Designing a minibinder against an Rrf2 family transcriptional regulator

The site on this Rrf2 family regulator, from the Terrabacteria group, poses a problem of mixed chemistry. Arginine and lysine side chains lie beside small nonpolar residues, a histidine and a glutamate, so a binder has to cover hydrocarbon without stranding the neighboring charges.

Target sequence: MTSELTVAIHAAVYLAHKNAPQSSDELAVNICTHPVRVRKIMAALCRAGIAVSQEGSEGGYRLCRSPQAITLRQIAEALNVALVESKWQSGDPEMSCLVASGMAREMDKIYRSLNEQCLESLDRLTLWDLLQDLFISQPENIIMKKKEELIHENLR

Starting 76-residue binder: NEELEAMMEELEEDGKSDDDLAIDILEALPPSEDVSQALALLEEHIFNDDEAVTAALWKQIKALVIKAYKAYKASQ

Predicted complex (target, then binder):
């Protein structure tokens, strides 16, 4: 299950977009999840130095780094989530057959390698990249492009 | 639905507490008193450092999630 990573990335992108403190309730509304999950996730981001919590009437969460400097890898590492894993291990370490006794360790090496490849991919994406993609593809951007097209009568 | 049933089967297996799984299930269920109480206990479970307390809270959370799921299934 990767719900935590999705909630964390969504929360961070929203904080970058609003550029003002947001409460766990405000984040939860936008993410469509319960505030308890938001508070759990934001605690992890705060411990990692990606966000800060402020108290008071102007309080809430905010990012403490530029969106251009926050990679999705940093968020995944703050949550300590495995992107590729198996809970079940094959074989039996007490068997004399080296395949039966050794393949679980070989599979662990493979899973760790796959996780690192996933993390390398996330390291190439920033919150800024996601913001740019969202705003270029937003319905309001599409609507404005359609209005321009209708004025010029070029495309639908 | 198949995803909710799979999550419930995973929850009912013995093992460590899983706050993320519990929240996923609770979000898929309709609002109810049991759902609200489970979410409140989840906050205490998440932020408490005492293992005896968190183990007791998890048992209560799991029972509430199962109760809410059964009530949902009975209404289908």

All structures and binding verdicts here come from computation, not experiment. Each round mutates the template, meaning the best binder so far, and is judged against it.

Round 1 tries E43->P, which I'd call a heavy loser for predicted binding. The binder's E43, in helix 3, lies against target V36 and R39 and forms a salt bridge with R39. Proline removes the charge and probably distorts the helix. No reliable complex emerges, and the template stays.

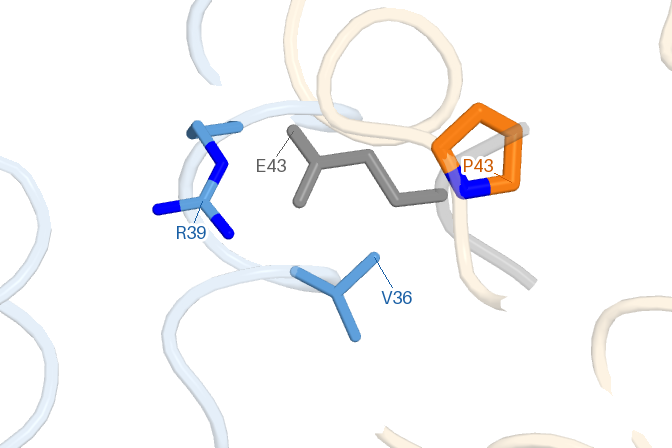
E43->P overlaid on the template's pose near target V36 and R39, with the old side chain gray, the new one orange and target residues blue. Throughout, dashed lines are the polar contacts of just the one model drawn; the discussion ignores those that don't recur across predictions.

With E43->S in round 2, the binder is predicted to grip the target worse, and its placement is uncertain. Serine lacks proline's backbone constraint but is short and neutral, which suggests that glutamate's reach and charge matter here. The mutation is dropped.

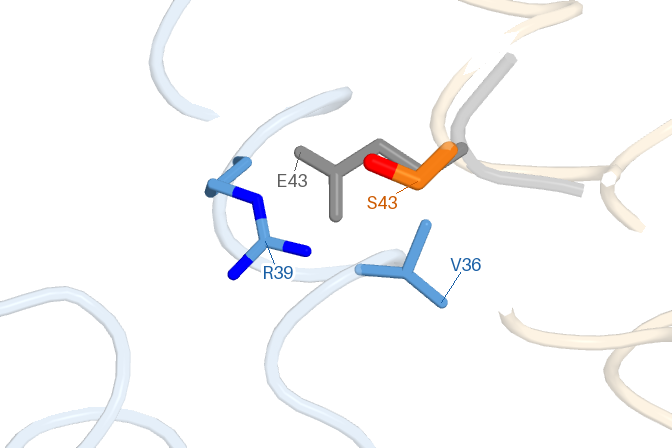
E43->S beside target V36 and R39.

When D20->W/I23->Y is modeled in round 3, the complex is strongly destabilized. In helix 2, D20 pairs with target R37 while sitting near the like-charged E4, and I23 rests on target V36 and R37. The aromatic replacements may crowd this patch, though no dependable pose shows it. Neither is kept.

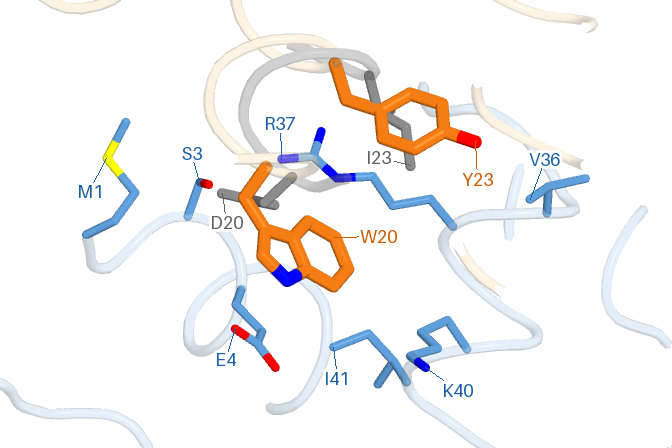
D20->W/I23->Y near target E4, V36, R37 and K40.

Round 4's D20->L/I23->E/E27->W/L39->F variant is expected to bind far less tightly than the template. Binder E27, in helix 2, hydrogen-bonds to target T33 and the H34 backbone and pairs with R37, while L39, in helix 3, touches H34. Tryptophan cannot reproduce that polar network, but the variant has no clear pose and blame cannot be apportioned. It is discarded.

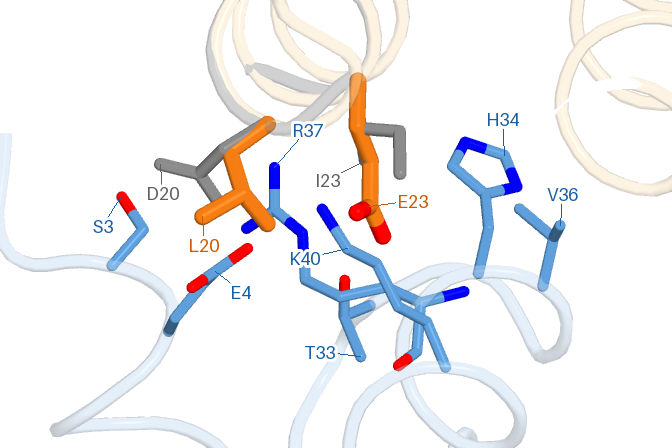
D20->L/I23->E overlaid on the template's pose near target E4, V36 and R37.

Round 5 brings D20->M/I23->M/D24->V/L42->K, which I'd call a big loser in the predictions. Binder D24, in helix 2, hydrogen-bonds to target S3 and pairs with R37, and L42, in helix 3, only grazes target V36. Stripping acids from around R37 while adding a positive charge plausibly explains why no convincing complex forms. The template stands.

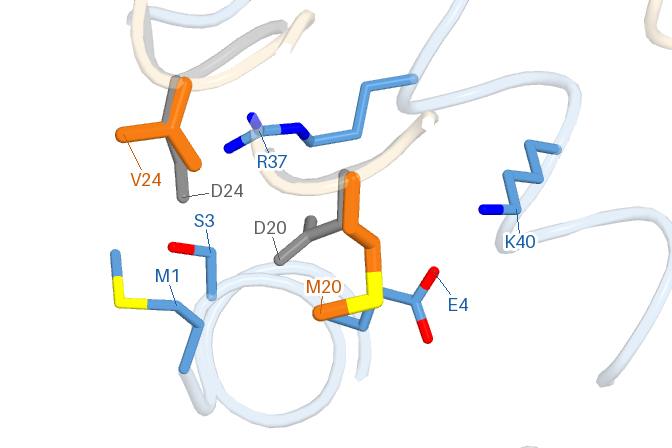
D20->M/D24->V overlaid on the template's pose near target S3, E4 and R37.

With D24->K/E43->Y in round 6, the modeled grip is much worse. Lysine replaces the acid facing target R37 with a like charge, and tyrosine cannot supply a salt bridge to target R39. Either could explain the lack of a trustworthy pose, and both are rejected.

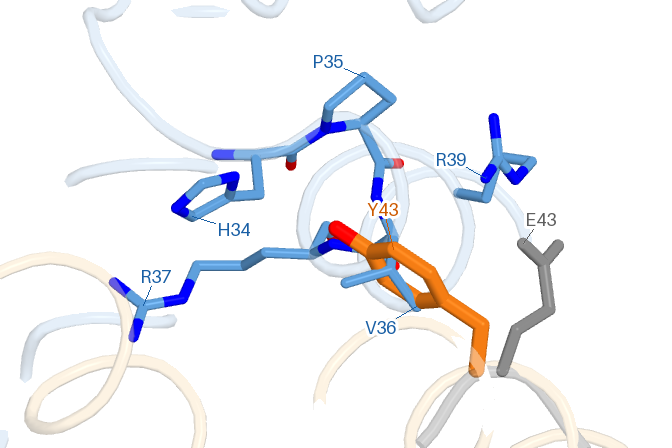
E43->Y overlaid on the template's pose near target V36 and R39.

When I23->T is modeled in round 7, the complex is destabilized. Threonine still touches target R37 but loses isoleucine's contact with V36. A smaller, more polar side chain probably covers that valine less well, so I23 stays.

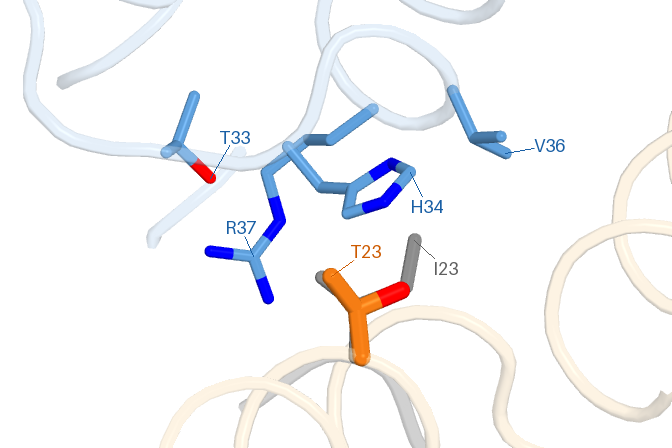
I23->T beside target V36 and R37.

Round 8's D19->Y/D24->F/E27->H/I46->Y variant is predicted to bind much less tightly than the template. Target K40 originally pairs with D19, in binder helix 2, and lies against I46, in helix 3. The variant puts rings at both positions and removes acids facing target R37, a likely reason it finds no settled position. It is set aside.

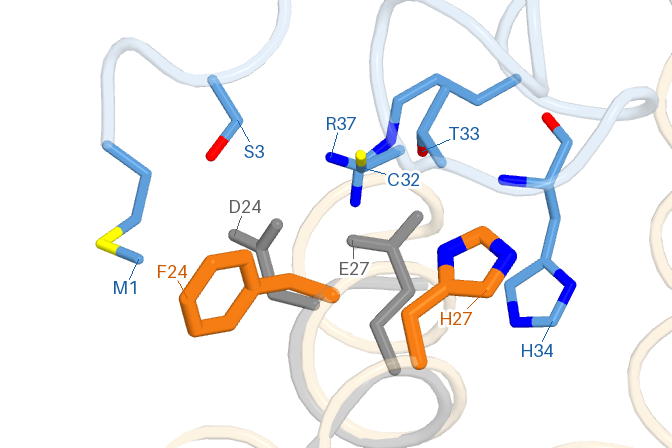
E27->H/D24->F overlaid on the template's pose near target S3, T33, H34 and R37.

Round 9 tests D20->G/I23->A/L42->I/I46->H, which I'd call a severe loser for computed binding. Glycine and alanine shrink the surface offered to target E4, V36 and R37, and histidine puts a polar ring where isoleucine meets target K40. With no credible pose, these remain only possible causes, and nothing carries forward.

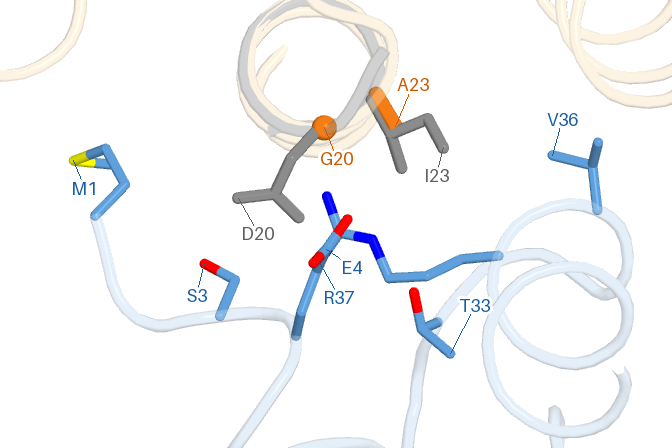
D20->G/I23->A overlaid on the template's pose near target E4, V36 and R37.

With M7->S/D19->A/E27->K/L39->M in round 10, the binder is expected to grip far worse. Binder M7, in helix 1, has no lasting target contact. Likelier culprits are the lost acid beside target K40 and the charge reversal beside target R37, though the binder cannot be placed reliably. The template is unchanged.

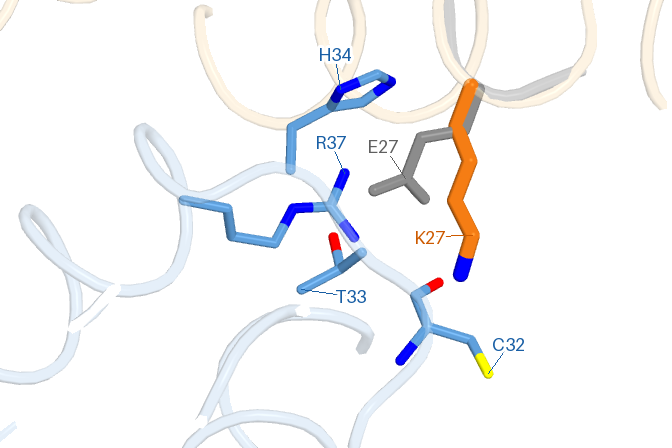
E27->K overlaid on the template's pose near target T33, H34 and R37.

When I23->T/E27->P/I46->L/F47->R is modeled in round 11, the complex is badly destabilized and its geometry uncertain. Binder F47, in helix 3, rests on target R39 and A43, where arginine risks repulsion. Proline removes E27's polar side chain, and I23->T already scores poorly alone. The set is dropped.

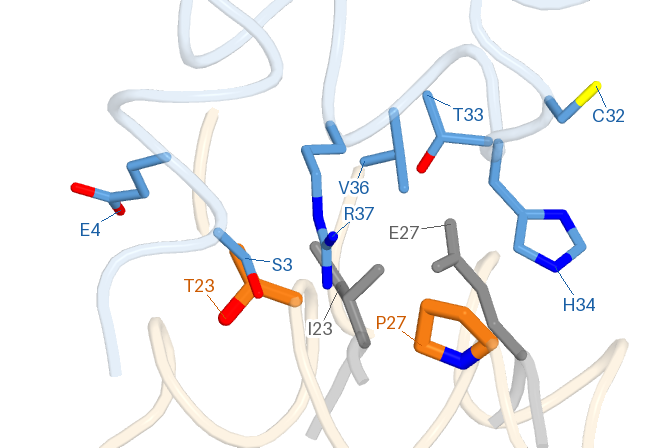
E27->P/I23->T overlaid on the template's pose near target T33, H34, V36 and R37.

Round 12's L39->F variant is predicted to bind far more tightly than the template. Leucine touches only target H34, whereas phenylalanine spans H34 and V36, with binder I23 giving up its own V36 contact. The broad ring probably covers this patch more fully. The same mutation is part of round 4, where its companions evidently mask the benefit. This variant becomes the template.

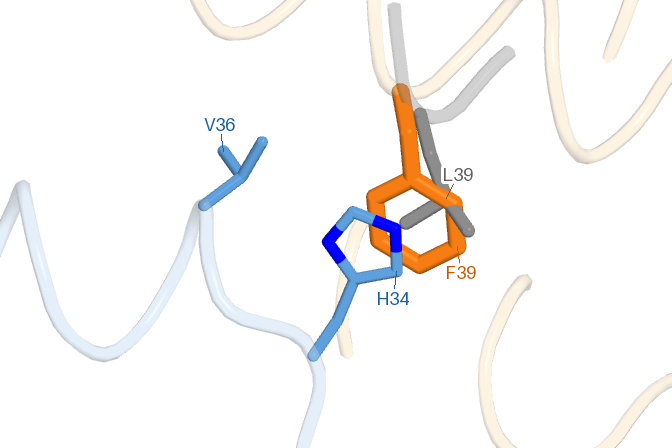
L39->F beside target H34 and V36.

Round 13 tries K67->S, which I'd call roughly neutral for predicted binding. Neither side chain makes steady target contact from this position in helix 4, consistent with so little change. The template keeps K67.

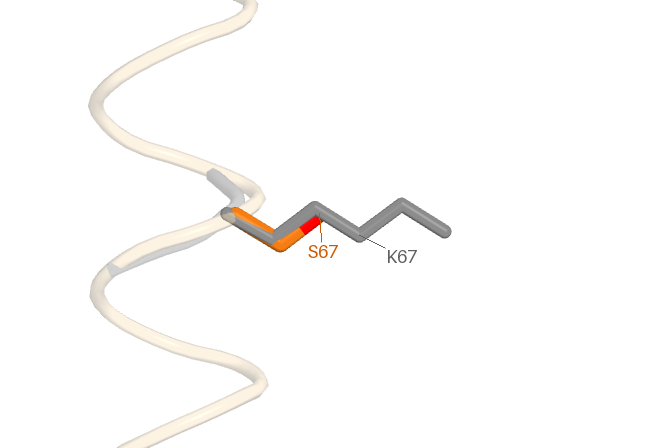
K67->S, with no target residue close enough to draw.

With S17->I/D20->T/V65->A/I66->L in round 14, the binder is predicted to grip better. In the current template, D20 pairs with target K40 but still sits against the acidic E4. Threonine hydrogen-bonds to both, plausibly trading repulsion for a compatible hydroxyl. Binder position 17, in a loop, and positions 65 and 66, in helix 4, make no steady target contact, but their contribution cannot be separated out. All four mutations enter the template.

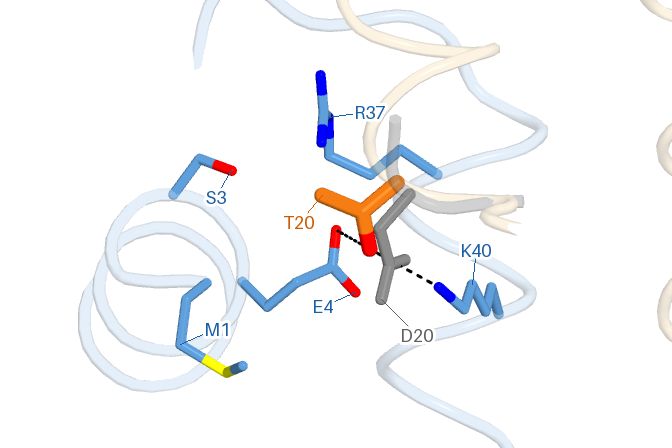
D20->T near target E4, R37 and K40.

When F39->A/F47->I is modeled in round 15, the complex is greatly destabilized and has no dependable pose. Helix 3 loses the ring covering target H34 and V36 along with the one against target R39 and A43. Reduced packing is the likely cause, and both phenylalanines stay.

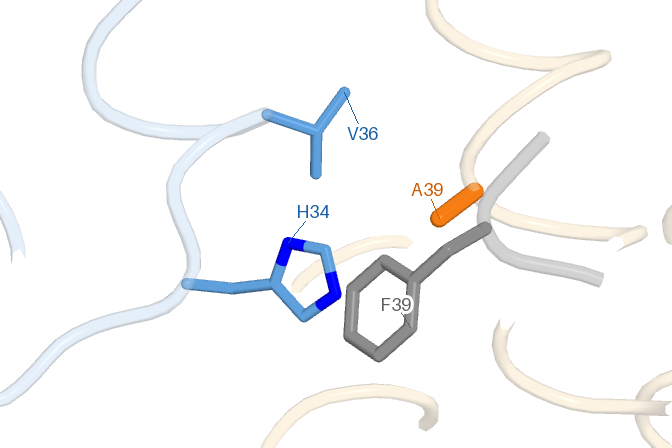
F39->A beside target H34 and V36.

Round 16's E27->V/I46->V variant is expected to bind far less tightly than the template. V27 merely brushes target C32, T33, H34 and R37, without glutamate's hydrogen bonds or salt bridge. V46 still meets target K40, which points to position 27 as the likelier cause. Elsewhere, binder T20 loses its bond to K40, and E43 and F47 lose packing on R39. New contacts from binder D18 to target K87 and from L42 to V36 evidently do not compensate, and the variant is rejected.

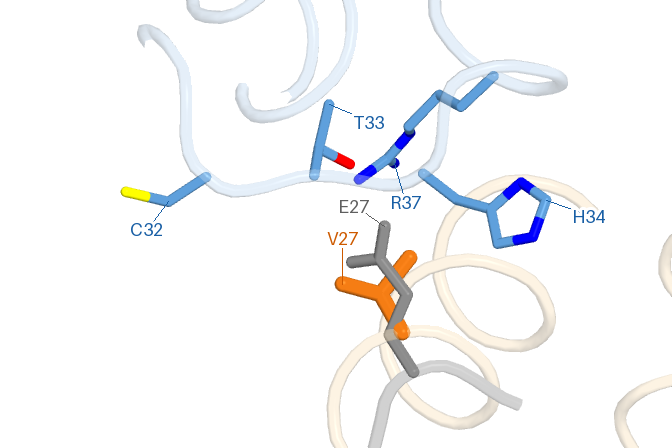
E27->V near target C32, T33, H34 and R37.

Round 17 tests E12->M/W58->E, which I'd call a winner for predicted binding. Neither position, in helices 1 and 4 respectively, contacts the target steadily before or after. Binder D19 gains packing on target K40 and F47 loses it on target R39, but the contacts do not explain the gain. Both mutations are kept.

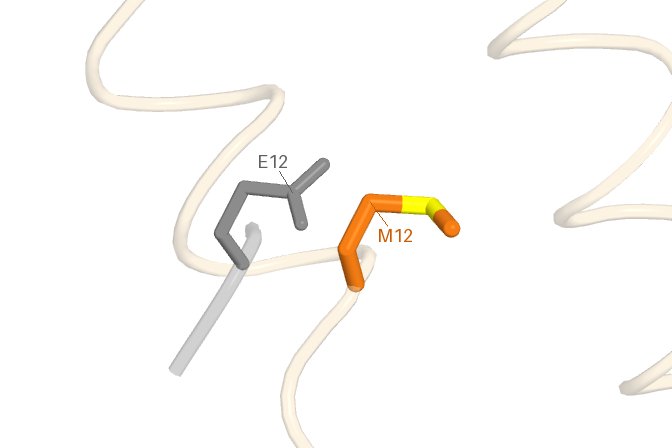
E12->M, with no target residue close enough to draw.

The best design overall is the round 17 variant, carrying E12->M/S17->I/D20->T/L39->F/W58->E/V65->A/I66->L. Its interface is modeled with confidence, and its predicted binding is far better than the starting binder's.

Final sequence: NEELEAMMEELMEDGKIDDTLAIDILEALPPSEDVSQAFALLEEHIFNDDEAVTAALEKQIKALALKAYKAYKASQ

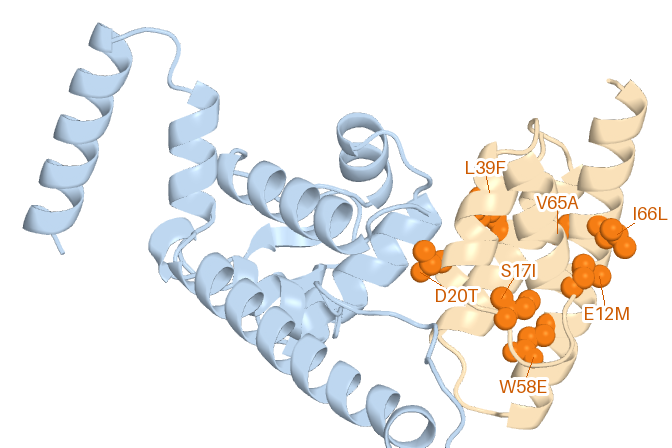
The whole final complex, with the target pale blue, the binder pale orange and side chains that differ from the start shown as orange spheres.

For this target, the predictions favor acids facing the arginines, with nonpolar packing alongside. Binder D24 and E27 pair with target R37, D24 also engages target M1 and T2, and E27 hydrogen-bonds to target T33 and H34. Binder E43 supplies the reach and charge for target R39. An aromatic ring at binder position 39, over target H34 and V36, is the clearest single improvement.

Around that core, the preferred design keeps hydrophobic I23, I46 and F47 against target R37, K40 and A43 respectively, with D19 also lying on K40. A small neutral hydroxyl at binder position 20 appears to suit target E4, although it is never tested alone. The predictions argue against removing or reversing the arginine-facing acids, putting proline in the contact helices, shrinking the hydrophobic contacts or replacing several interface residues at once.